Antibody substitutions at a helical face of Ocr

The starting design is an antibody Fv that sits across the helices of Ocr, a DNA-mimicking protein from phage T7. Every structure and binding outcome described here comes from computational prediction rather than measurement.

Ocr sequence: MAMSNMTYNNVFDHAYEMLKENIRYDDIRDTDDLHDAIHMAADNAVPHYYADIFSVMASEGIDLEFEDSGLMPDTKDVIRILQARIYEQLTIDLWEDAEDLLNEYLEEVEEYEEDEE

Starting design: VH: EVQLVESGGGLVQPGGSLRLSCAASGFSLSLFWMNWVRQAPGKGLEWVGEIFTAIFSYTTHYAESVKGRFTISRDDSKNSLYLQMNSLKTEDTAVYYCARLYVFWYEILSGDGPEDPWGQGTTVTVSS VL: DIVMTQTPLSLSVTPGQPASISCKSSQSLLYSNGFNYLNWVLQKPGQSPQRLIYEASNRDSGVPDRFSGSGSGTDFTLKISRVEAEDVGVYYCMQYRRGITFGQGTKLEIK

Here is the predicted structure of the unmutated complex.
Amino acid sequence: MAMSNMTYNNVFDHAYEMLKENIRYDDIRDTDDLHDAIHMAADNAVPHYYADIFSVMASEGIDLEFEDSGLMPDTKDVIRILQARIYEQLTIDLWEDAEDLLNEYLEEVEEYEEDEE
Amino acid sequence: EVQLVESGGGLVQPGGSLRLSCAASGFSLSLFWMNWVRQAPGKGLEWVGEIFTAIFSYTTHYAESVKGRFTISRDDSKNSLYLQMNSLKTEDTAVYYCARLYVFWYEILSGDGPEDPWGQGTTVTVSS
Amino acid sequence: DIVMTQTPLSLSVTPGQPASISCKSSQSLLYSNGFNYLNWVLQKPGQSPQRLIYEASNRDSGVPDRFSGSGSGTDFTLKISRVEAEDVGVYYCMQYRRGITFGQGTKLEIK
């Protein structure tokens, strides 16, 4: 994780609401289909809360491991790596809530379909 | 340089098995969802299946035409992707490509644009 | 699954004339971020596929500006303003909004 907990929590809250929307909008009913919904939520949350990557690295003391290529990473490489790490952490954290969100949606759908009978 | 190289194709009889490999270089395979795509002679591109990353428990999905017969796996420590093909049929005859097909939204911010790695393909011929 | 339908399936064009290829999806490819999960891929004779356009309208590096992509939601178009001999090949649209699906392909030939 490369951002402060406050900044990360704001990014995660956005991703969480996007995941809820994805499940409903895409009418996801199977855990096998959650991968796309989580990907879309995590991938799209990263740009909304774009942080100063250098400032975050310095202020948080987060250990970013670069692949040893014998080359110094330039600014664009660092930004891409941080974005990928944020995406991965969001994905991990969203999985913790995803089945509960799916079950909540499935209960809503079941109640609606029963009322329509 | 970002590169994908497929290998392991060949001639096999119906009902046989074959294992394809895809070696990645110039990028870490562990960060990306990977795909197999095939093309039968004179036909269009057909998606075969995908494999997700470790954070998605390496979950796989397959086209209906190969489900139950093909298995995708990866070894991130070797930067390699695999396609195990069992119970082969003549209609599986094709050139097989490994590819990174997804464009991540956050990559759009890059000045150079997202990468589009496809391999050169490896040919599988299923014939009696 | 999202079905991708290309028209025409074959196109024969006099050099220097425009060409247009339509791609329609059975479901919207547009997400709330404004991104259309639609790419255009070209396979030249004897070559591996290569992406031309990502996110419906962004040209990949090295793609001539005579290629342009447009559309949103379910209806997409690839245009070549002036077809050249090197443009021959098969053009595919590809969606990755939910899983991955290719169109049938459009074979472009010079007449």

Numbering runs sequentially along each chain. Antibody residues are marked heavy or light, and all others belong to Ocr. Heavy CDR2 lies against His35, Thr91 and Trp95, while heavy CDR3 reaches across His39, Asp43 and Tyr87. The light chain covers Asn22, Asp26, Met40 and Asn44.

What happens with serine in place of heavy Thr53, glycine in place of heavy Asp112 and phenylalanine in place of light Tyr31? The threonine has no steady contact, the aspartate grazes Lys76 and Arg80, and the tyrosine hydrogen-bonds to Asn22 amid Met18, Met40 and Asn44. The combination is predicted to be deleterious. No reliable pose emerges, so the lost tyrosine hydroxyl is only a suspect.

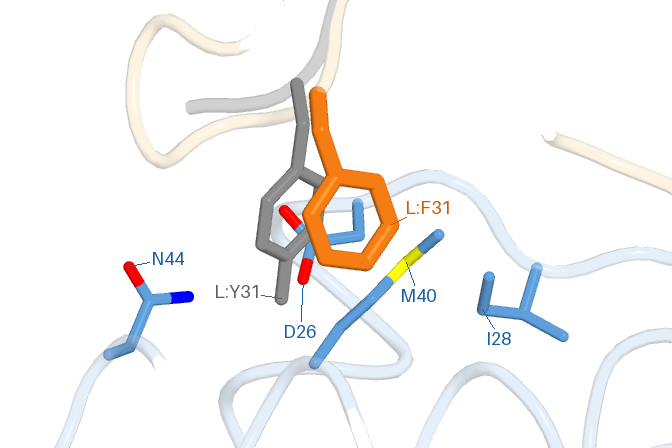
Phenylalanine in place of light Tyr31 near Asp26, Met40 and Asn44, with the old binder overlaid on the new pose, the old side chain gray, the new orange and Ocr residues blue. These views use one predicted model apiece and draw its polar contacts as dashes; the description keeps to bonds found in a majority of the models.

How about threonine in place of heavy Trp33, arginine in place of heavy Phe52 and glycine in place of heavy Phe104? Together, the old rings cover His35, His39 and Tyr87. This design is predicted to destabilize the complex relative to the start. Its placement is uncertain, perhaps because so much aromatic surface disappears at once.

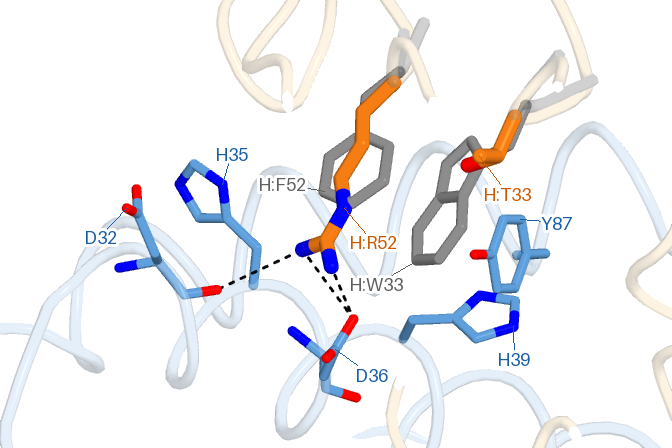
Arginine in place of heavy Phe52 and threonine in place of heavy Trp33, with His35, Asp36 and His39.

What if arginine in place of heavy Phe52 comes with valine in place of heavy Ser110 and glycine in place of heavy Asp112? The phenylalanine rests on His35, the serine hydrogen-bonds to Arg80, and the aspartate brushes Lys76 and Arg80. The set is predicted to be highly beneficial, giving the best design so far. The arginine forms a salt bridge with Asp36, the valine lies against Lys76 and Arg80, and heavy Tyr102 gains a hydrogen bond to His39. Charge pairing plausibly helps on this acidic surface, though the credit belongs to the group.

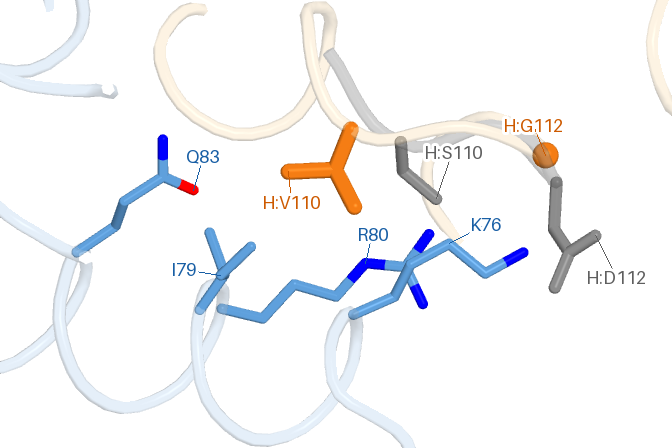
Valine in place of heavy Ser110 and glycine in place of heavy Asp112, with Lys76, Arg80 and Gln83.

What follows from phenylalanine in place of heavy Arg52 and valine in place of light Tyr37? The arginine pairs with Asp36, and the tyrosine leans on Met40. The pair is predicted to be severely damaging. The phenylalanine returns to His35, the valine hardly reaches Met40, and heavy Tyr102 leaves His39. Lost charge pairing and lost packing may both contribute.

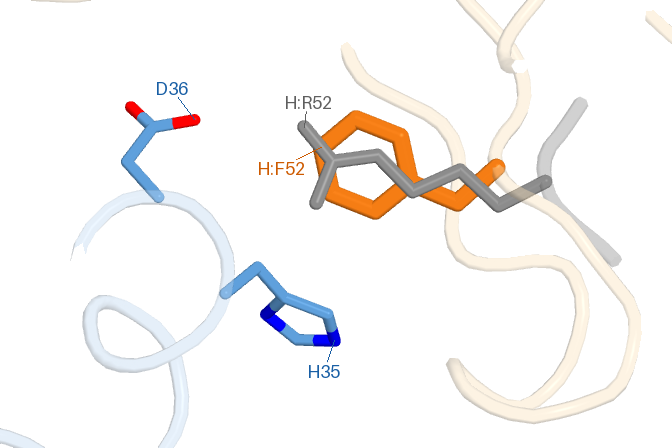
Phenylalanine in place of heavy Arg52, with His35 and Asp36.

How does the antibody fare with tyrosine in place of heavy Trp33, arginine in place of heavy Val103 and lysine in place of light Phe35? Only the tryptophan has a steady contact, with His39. The result is predicted to be neutral and is not kept. In a shifted pose, the tyrosine hydrogen-bonds to Asp36, the lysine pairs with Asp43, and the arginine finds no partner. Heavy Ile55 loses Glu88 and Ile92, possibly offsetting those gains.

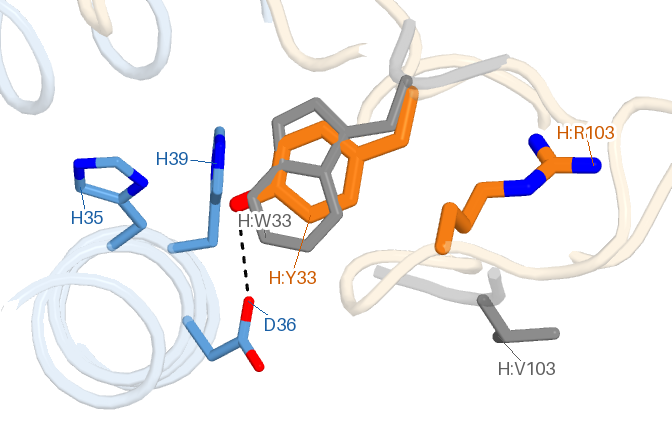
Tyrosine in place of heavy Trp33 and arginine in place of heavy Val103, with His35, Asp36 and His39 and the old binder overlaid on the new pose.

What does arginine in place of heavy Phe104 do alone? The ring sits against His39 and Tyr87. This substitution is predicted to destabilize the complex greatly, leaving no dependable pose. A flexible, charged side chain probably cannot replace the ring's packing, even with acidic residues nearby.

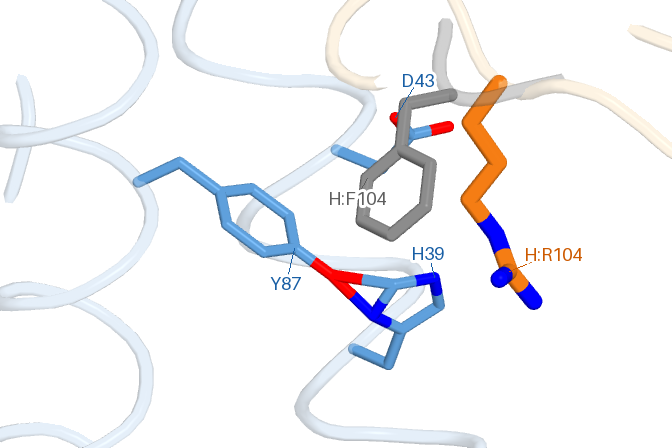
Arginine in place of heavy Phe104, with His39, Asp43 and Tyr87.

And leucine in place of heavy Trp105? The tryptophan covers Asp43, Asn44 and Pro47, hydrogen-bonding to Asn44 and, through its backbone, to Asp43. Leucine is predicted to be slightly advantageous and is carried forward. It keeps that packing and the backbone bond, suggesting that neither the large ring nor its bond to Asn44 is needed. The contacts do not explain the small gain.

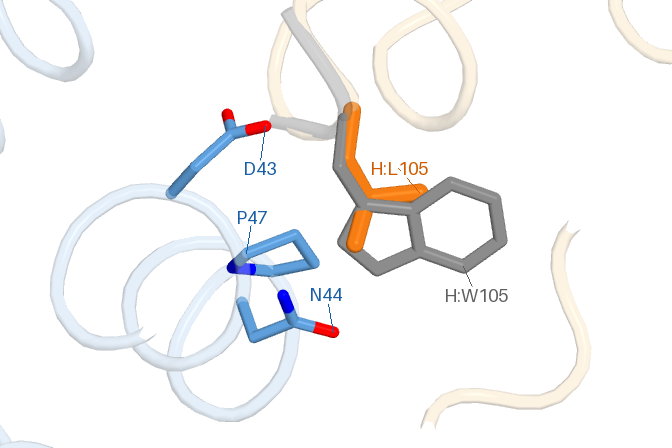
Leucine in place of heavy Trp105, with Asp43, Asn44 and Pro47.

What comes of asparagine in place of both heavy Trp33 and heavy Arg52, plus serine in place of light Asn33? The old residues meet His39, Asp36 and Asn44, respectively. Against the best design so far, this is predicted to be strongly deleterious. The pose is unresolved, but the shorter side chains may fall short of their partners, and asparagine cannot form the salt bridge.

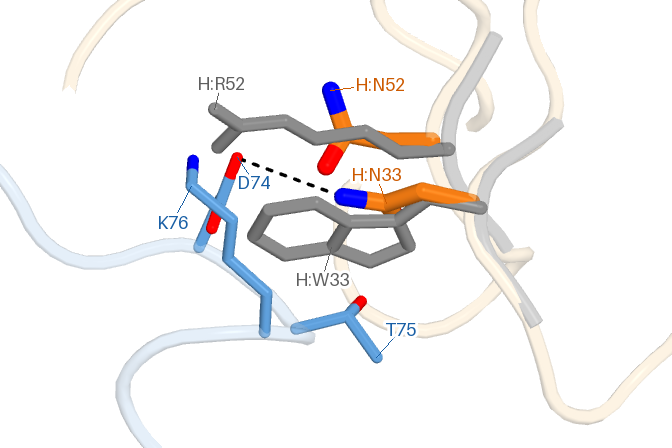
Asparagine in place of heavy Trp33 and heavy Arg52, with Asp74, Thr75 and Lys76 and the old binder overlaid on the new pose.

What about valine in place of heavy Leu109, which touches Pro47? It is predicted to be tolerated without benefit, so leucine stays. Valine still reaches Pro47, and either hydrophobic side chain seems adequate in this pose.

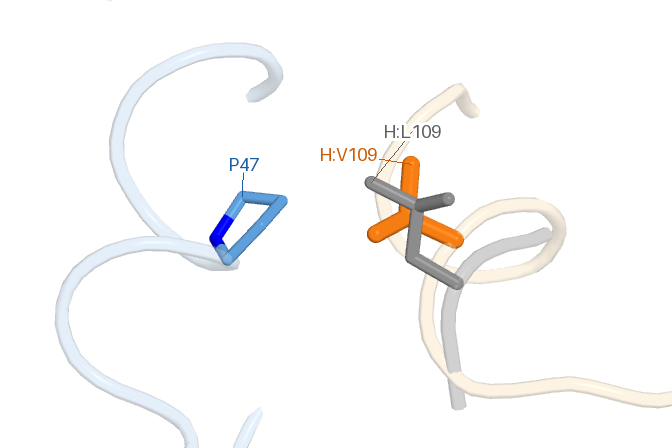
Valine in place of heavy Leu109, beside Pro47.

How do aspartates in place of heavy Trp33 and heavy Gly112 combine with phenylalanine in place of light Tyr31? The tryptophan meets His39, the glycine skims Lys76 and Arg80, and the tyrosine touches Met40 and hydrogen-bonds to Asn22. Together they are predicted to be very damaging. No convincing pose remains to explain why, though added negative charge against an acidic target and the missing hydroxyl are both candidates.

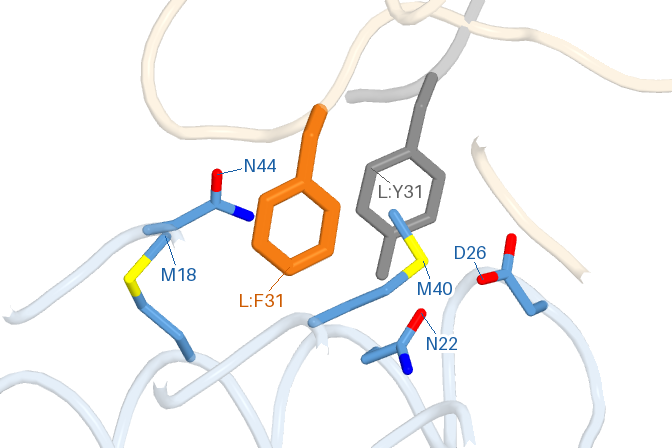
Phenylalanine in place of light Tyr31, with Met18, Asn22, Asp26 and Met40.

What happens with glutamate in place of heavy Trp33, tyrosine in place of heavy Phe56 and tryptophan in place of heavy Tyr106? The old tryptophan contacts His39, and the phenylalanine touches His35, His39, Thr91 and Trp95. The old tyrosine lies among Val46, Pro47, Gln83, Ala84 and Tyr87, with its backbone bonded to Asp43. This design is predicted to stabilize the complex slightly and becomes the best design so far. The pose shifts: the glutamate hydrogen-bonds to His35, the new tyrosine to His39, and the new tryptophan settles on Ala84, Tyr87 and Glu88. Polar partners may suit the histidines, although heavy Tyr102 gives up its own bond to His39.

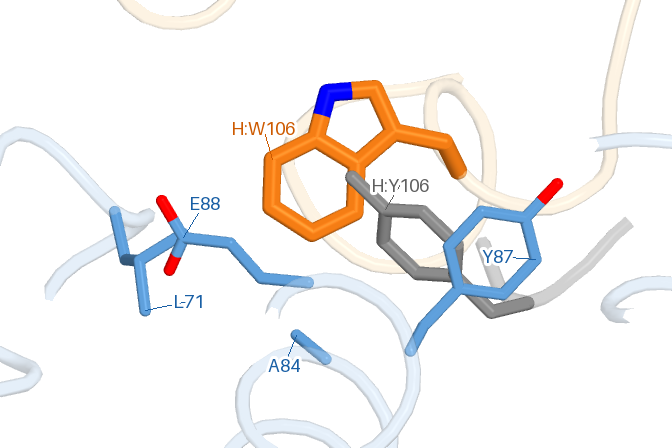
Tryptophan in place of heavy Tyr106, with Ala84, Tyr87 and Glu88 and the old binder overlaid on the new pose.

What of histidine in place of both heavy Tyr56 and light Tyr31, with leucine in place of heavy Phe104? The heavy tyrosine contacts His35, His39 and Trp95, and the light one hydrogen-bonds to Asn22 and Asp26. The phenylalanine now spans Asp36, His39, Met40 and Asp43. These substitutions are predicted to be highly deleterious. The antibody has no well-defined placement, perhaps because smaller side chains leave gaps across the interface.

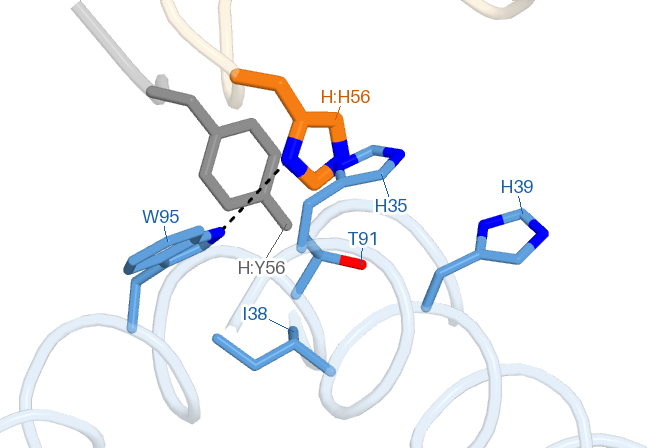
Histidine in place of heavy Tyr56, with His35, His39 and Trp95.

Where does asparagine in place of heavy Ser28 lead when joined by histidine in place of light Asn33? The serine grazes Ser69 and Gly70, while the old asparagine touches Asn44 and hydrogen-bonds to the Met40 backbone. The pair is predicted to destabilize the complex. The new asparagine has no lasting contact, and the histidine lies on Asp43 and Asn44 without the Met40 bond. That loss may matter, as may the loss of heavy CDR3 backbone bonds to Arg80.

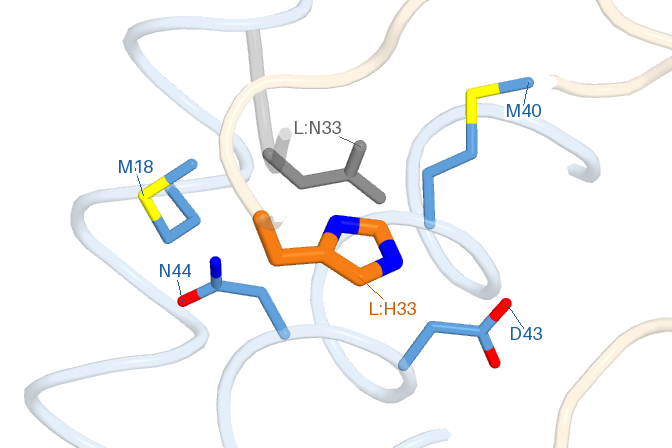
Histidine in place of light Asn33, with Met40, Asp43 and Asn44.

How about arginine in place of heavy Val103 and tyrosine in place of heavy Trp106? The valine has no steady partner, and the tryptophan covers Ala84, Tyr87 and Glu88. This pairing is predicted to be beneficial, and both substitutions are kept. The arginine forms a salt bridge with Asp36, while the tyrosine rests on Tyr87 and hydrogen-bonds to Glu88. Either could supply the gain. The same arginine lacks a partner in the earlier neutral design, so its value probably depends on pose and neighbors.

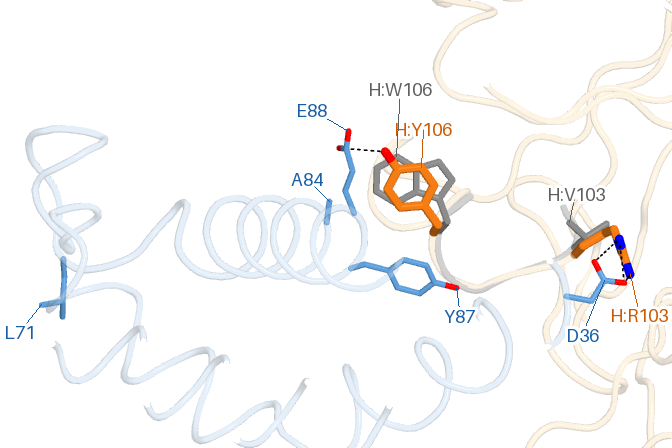
Tyrosine in place of heavy Trp106 and arginine in place of heavy Val103, with Asp36, Tyr87 and Glu88.

What does leucine in place of heavy Tyr56 do? The tyrosine lies against His35 and Trp95 and hydrogen-bonds to His39. The substitution is predicted to be neutral, and tyrosine stays. Leucine only brushes His35, His39 and Thr91, but heavy Arg52 gains a hydrogen bond to His35 and heavy Ile55 reaches Glu88, so neighbors may compensate.

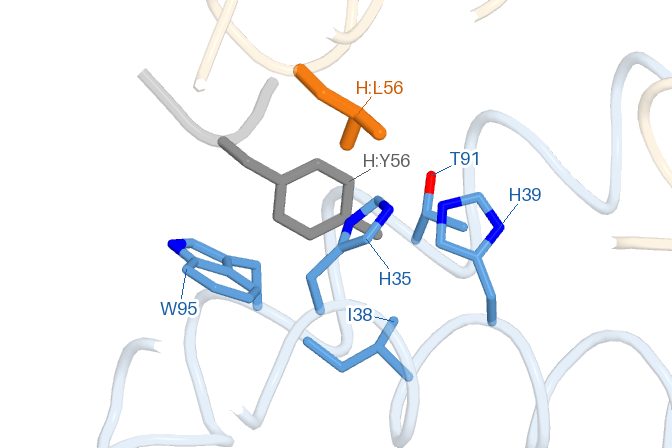
Leucine in place of heavy Tyr56, with His35, His39, Thr91 and Trp95.

And alanine in place of heavy Ile55, aspartate in place of heavy Ser57 and tryptophan in place of heavy Tyr106? The isoleucine touches Ile92 and bonds to Trp95 through its backbone, the serine has no steady contact, and the tyrosine meets Tyr87 and Glu88. The set is predicted to be tolerated, with no gain, and is not adopted. The alanine scarcely reaches Trp95, the aspartate stays free, and the tryptophan spreads over Leu71, Ala84, Tyr87 and Glu88. Broader packing may balance the lost hydrogen bonds.

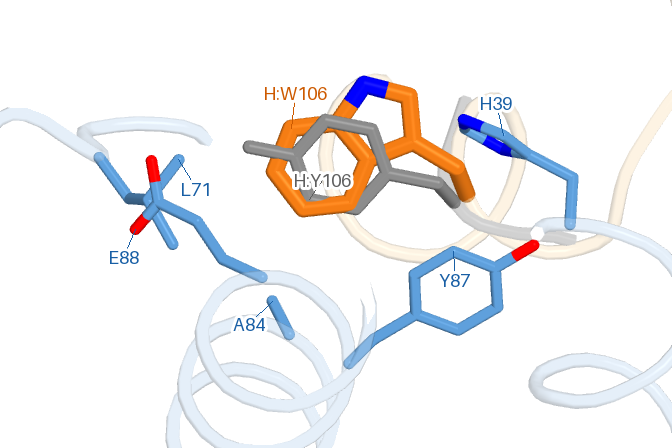
Tryptophan in place of heavy Tyr106, with Leu71, Ala84, Tyr87 and Glu88.

The best design overall carries heavy Glu33, Arg52, Tyr56, Arg103, Leu105, Val110 and Gly112 alongside the original light chain. It has a confidently modelled interface and is predicted to form a far more stable complex than the start.

Final design: VH: EVQLVESGGGLVQPGGSLRLSCAASGFSLSLFEMNWVRQAPGKGLEWVGEIRTAIYSYTTHYAESVKGRFTISRDDSKNSLYLQMNSLKTEDTAVYYCARLYRFLYEILVGGGPEDPWGQGTTVTVSS VL: DIVMTQTPLSLSVTPGQPASISCKSSQSLLYSNGFNYLNWVLQKPGQSPQRLIYEASNRDSGVPDRFSGSGSGTDFTLKISRVEAEDVGVYYCMQYRRGITFGQGTKLEIK

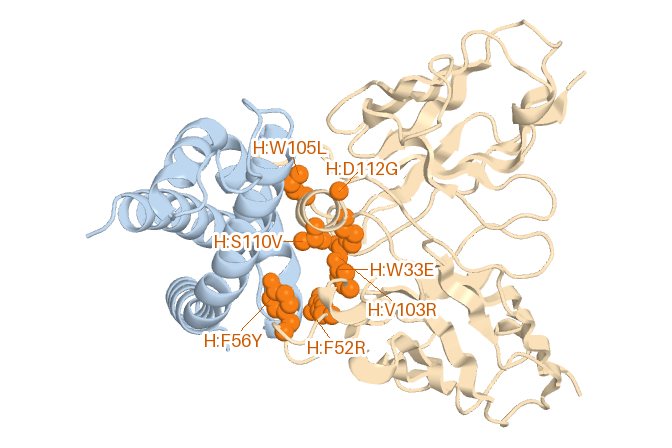
The whole final complex, with Ocr pale blue, the antibody pale orange and side chains that differ from the start as orange spheres.

Against this face of Ocr, the predictions favor well-placed positive charges around a hydrophobic center. Heavy Arg103 pairs with Asp36, and light Arg97 and light Arg98 with Asp26. Heavy Arg52 meets Asp36 or, in the final pose, His35 and the Asp32 backbone. In the center, they favor the aromatic heavy Phe104 against His39, a hydrophobic side chain such as leucine at heavy 105 beside Pro47, and tyrosine or tryptophan at heavy 106 against Tyr87. Heavy 56 and heavy 109 accept smaller hydrophobic residues.

The predictions argue against adding charge indiscriminately, most clearly arginine at heavy 104. They also favor keeping the hydrogen bonding and packing of light Tyr31, light Asn33 and light Tyr37 around Asn22, Met40 and Asn44. Every design that alters one of these is predicted to be deleterious, although each carries other substitutions too.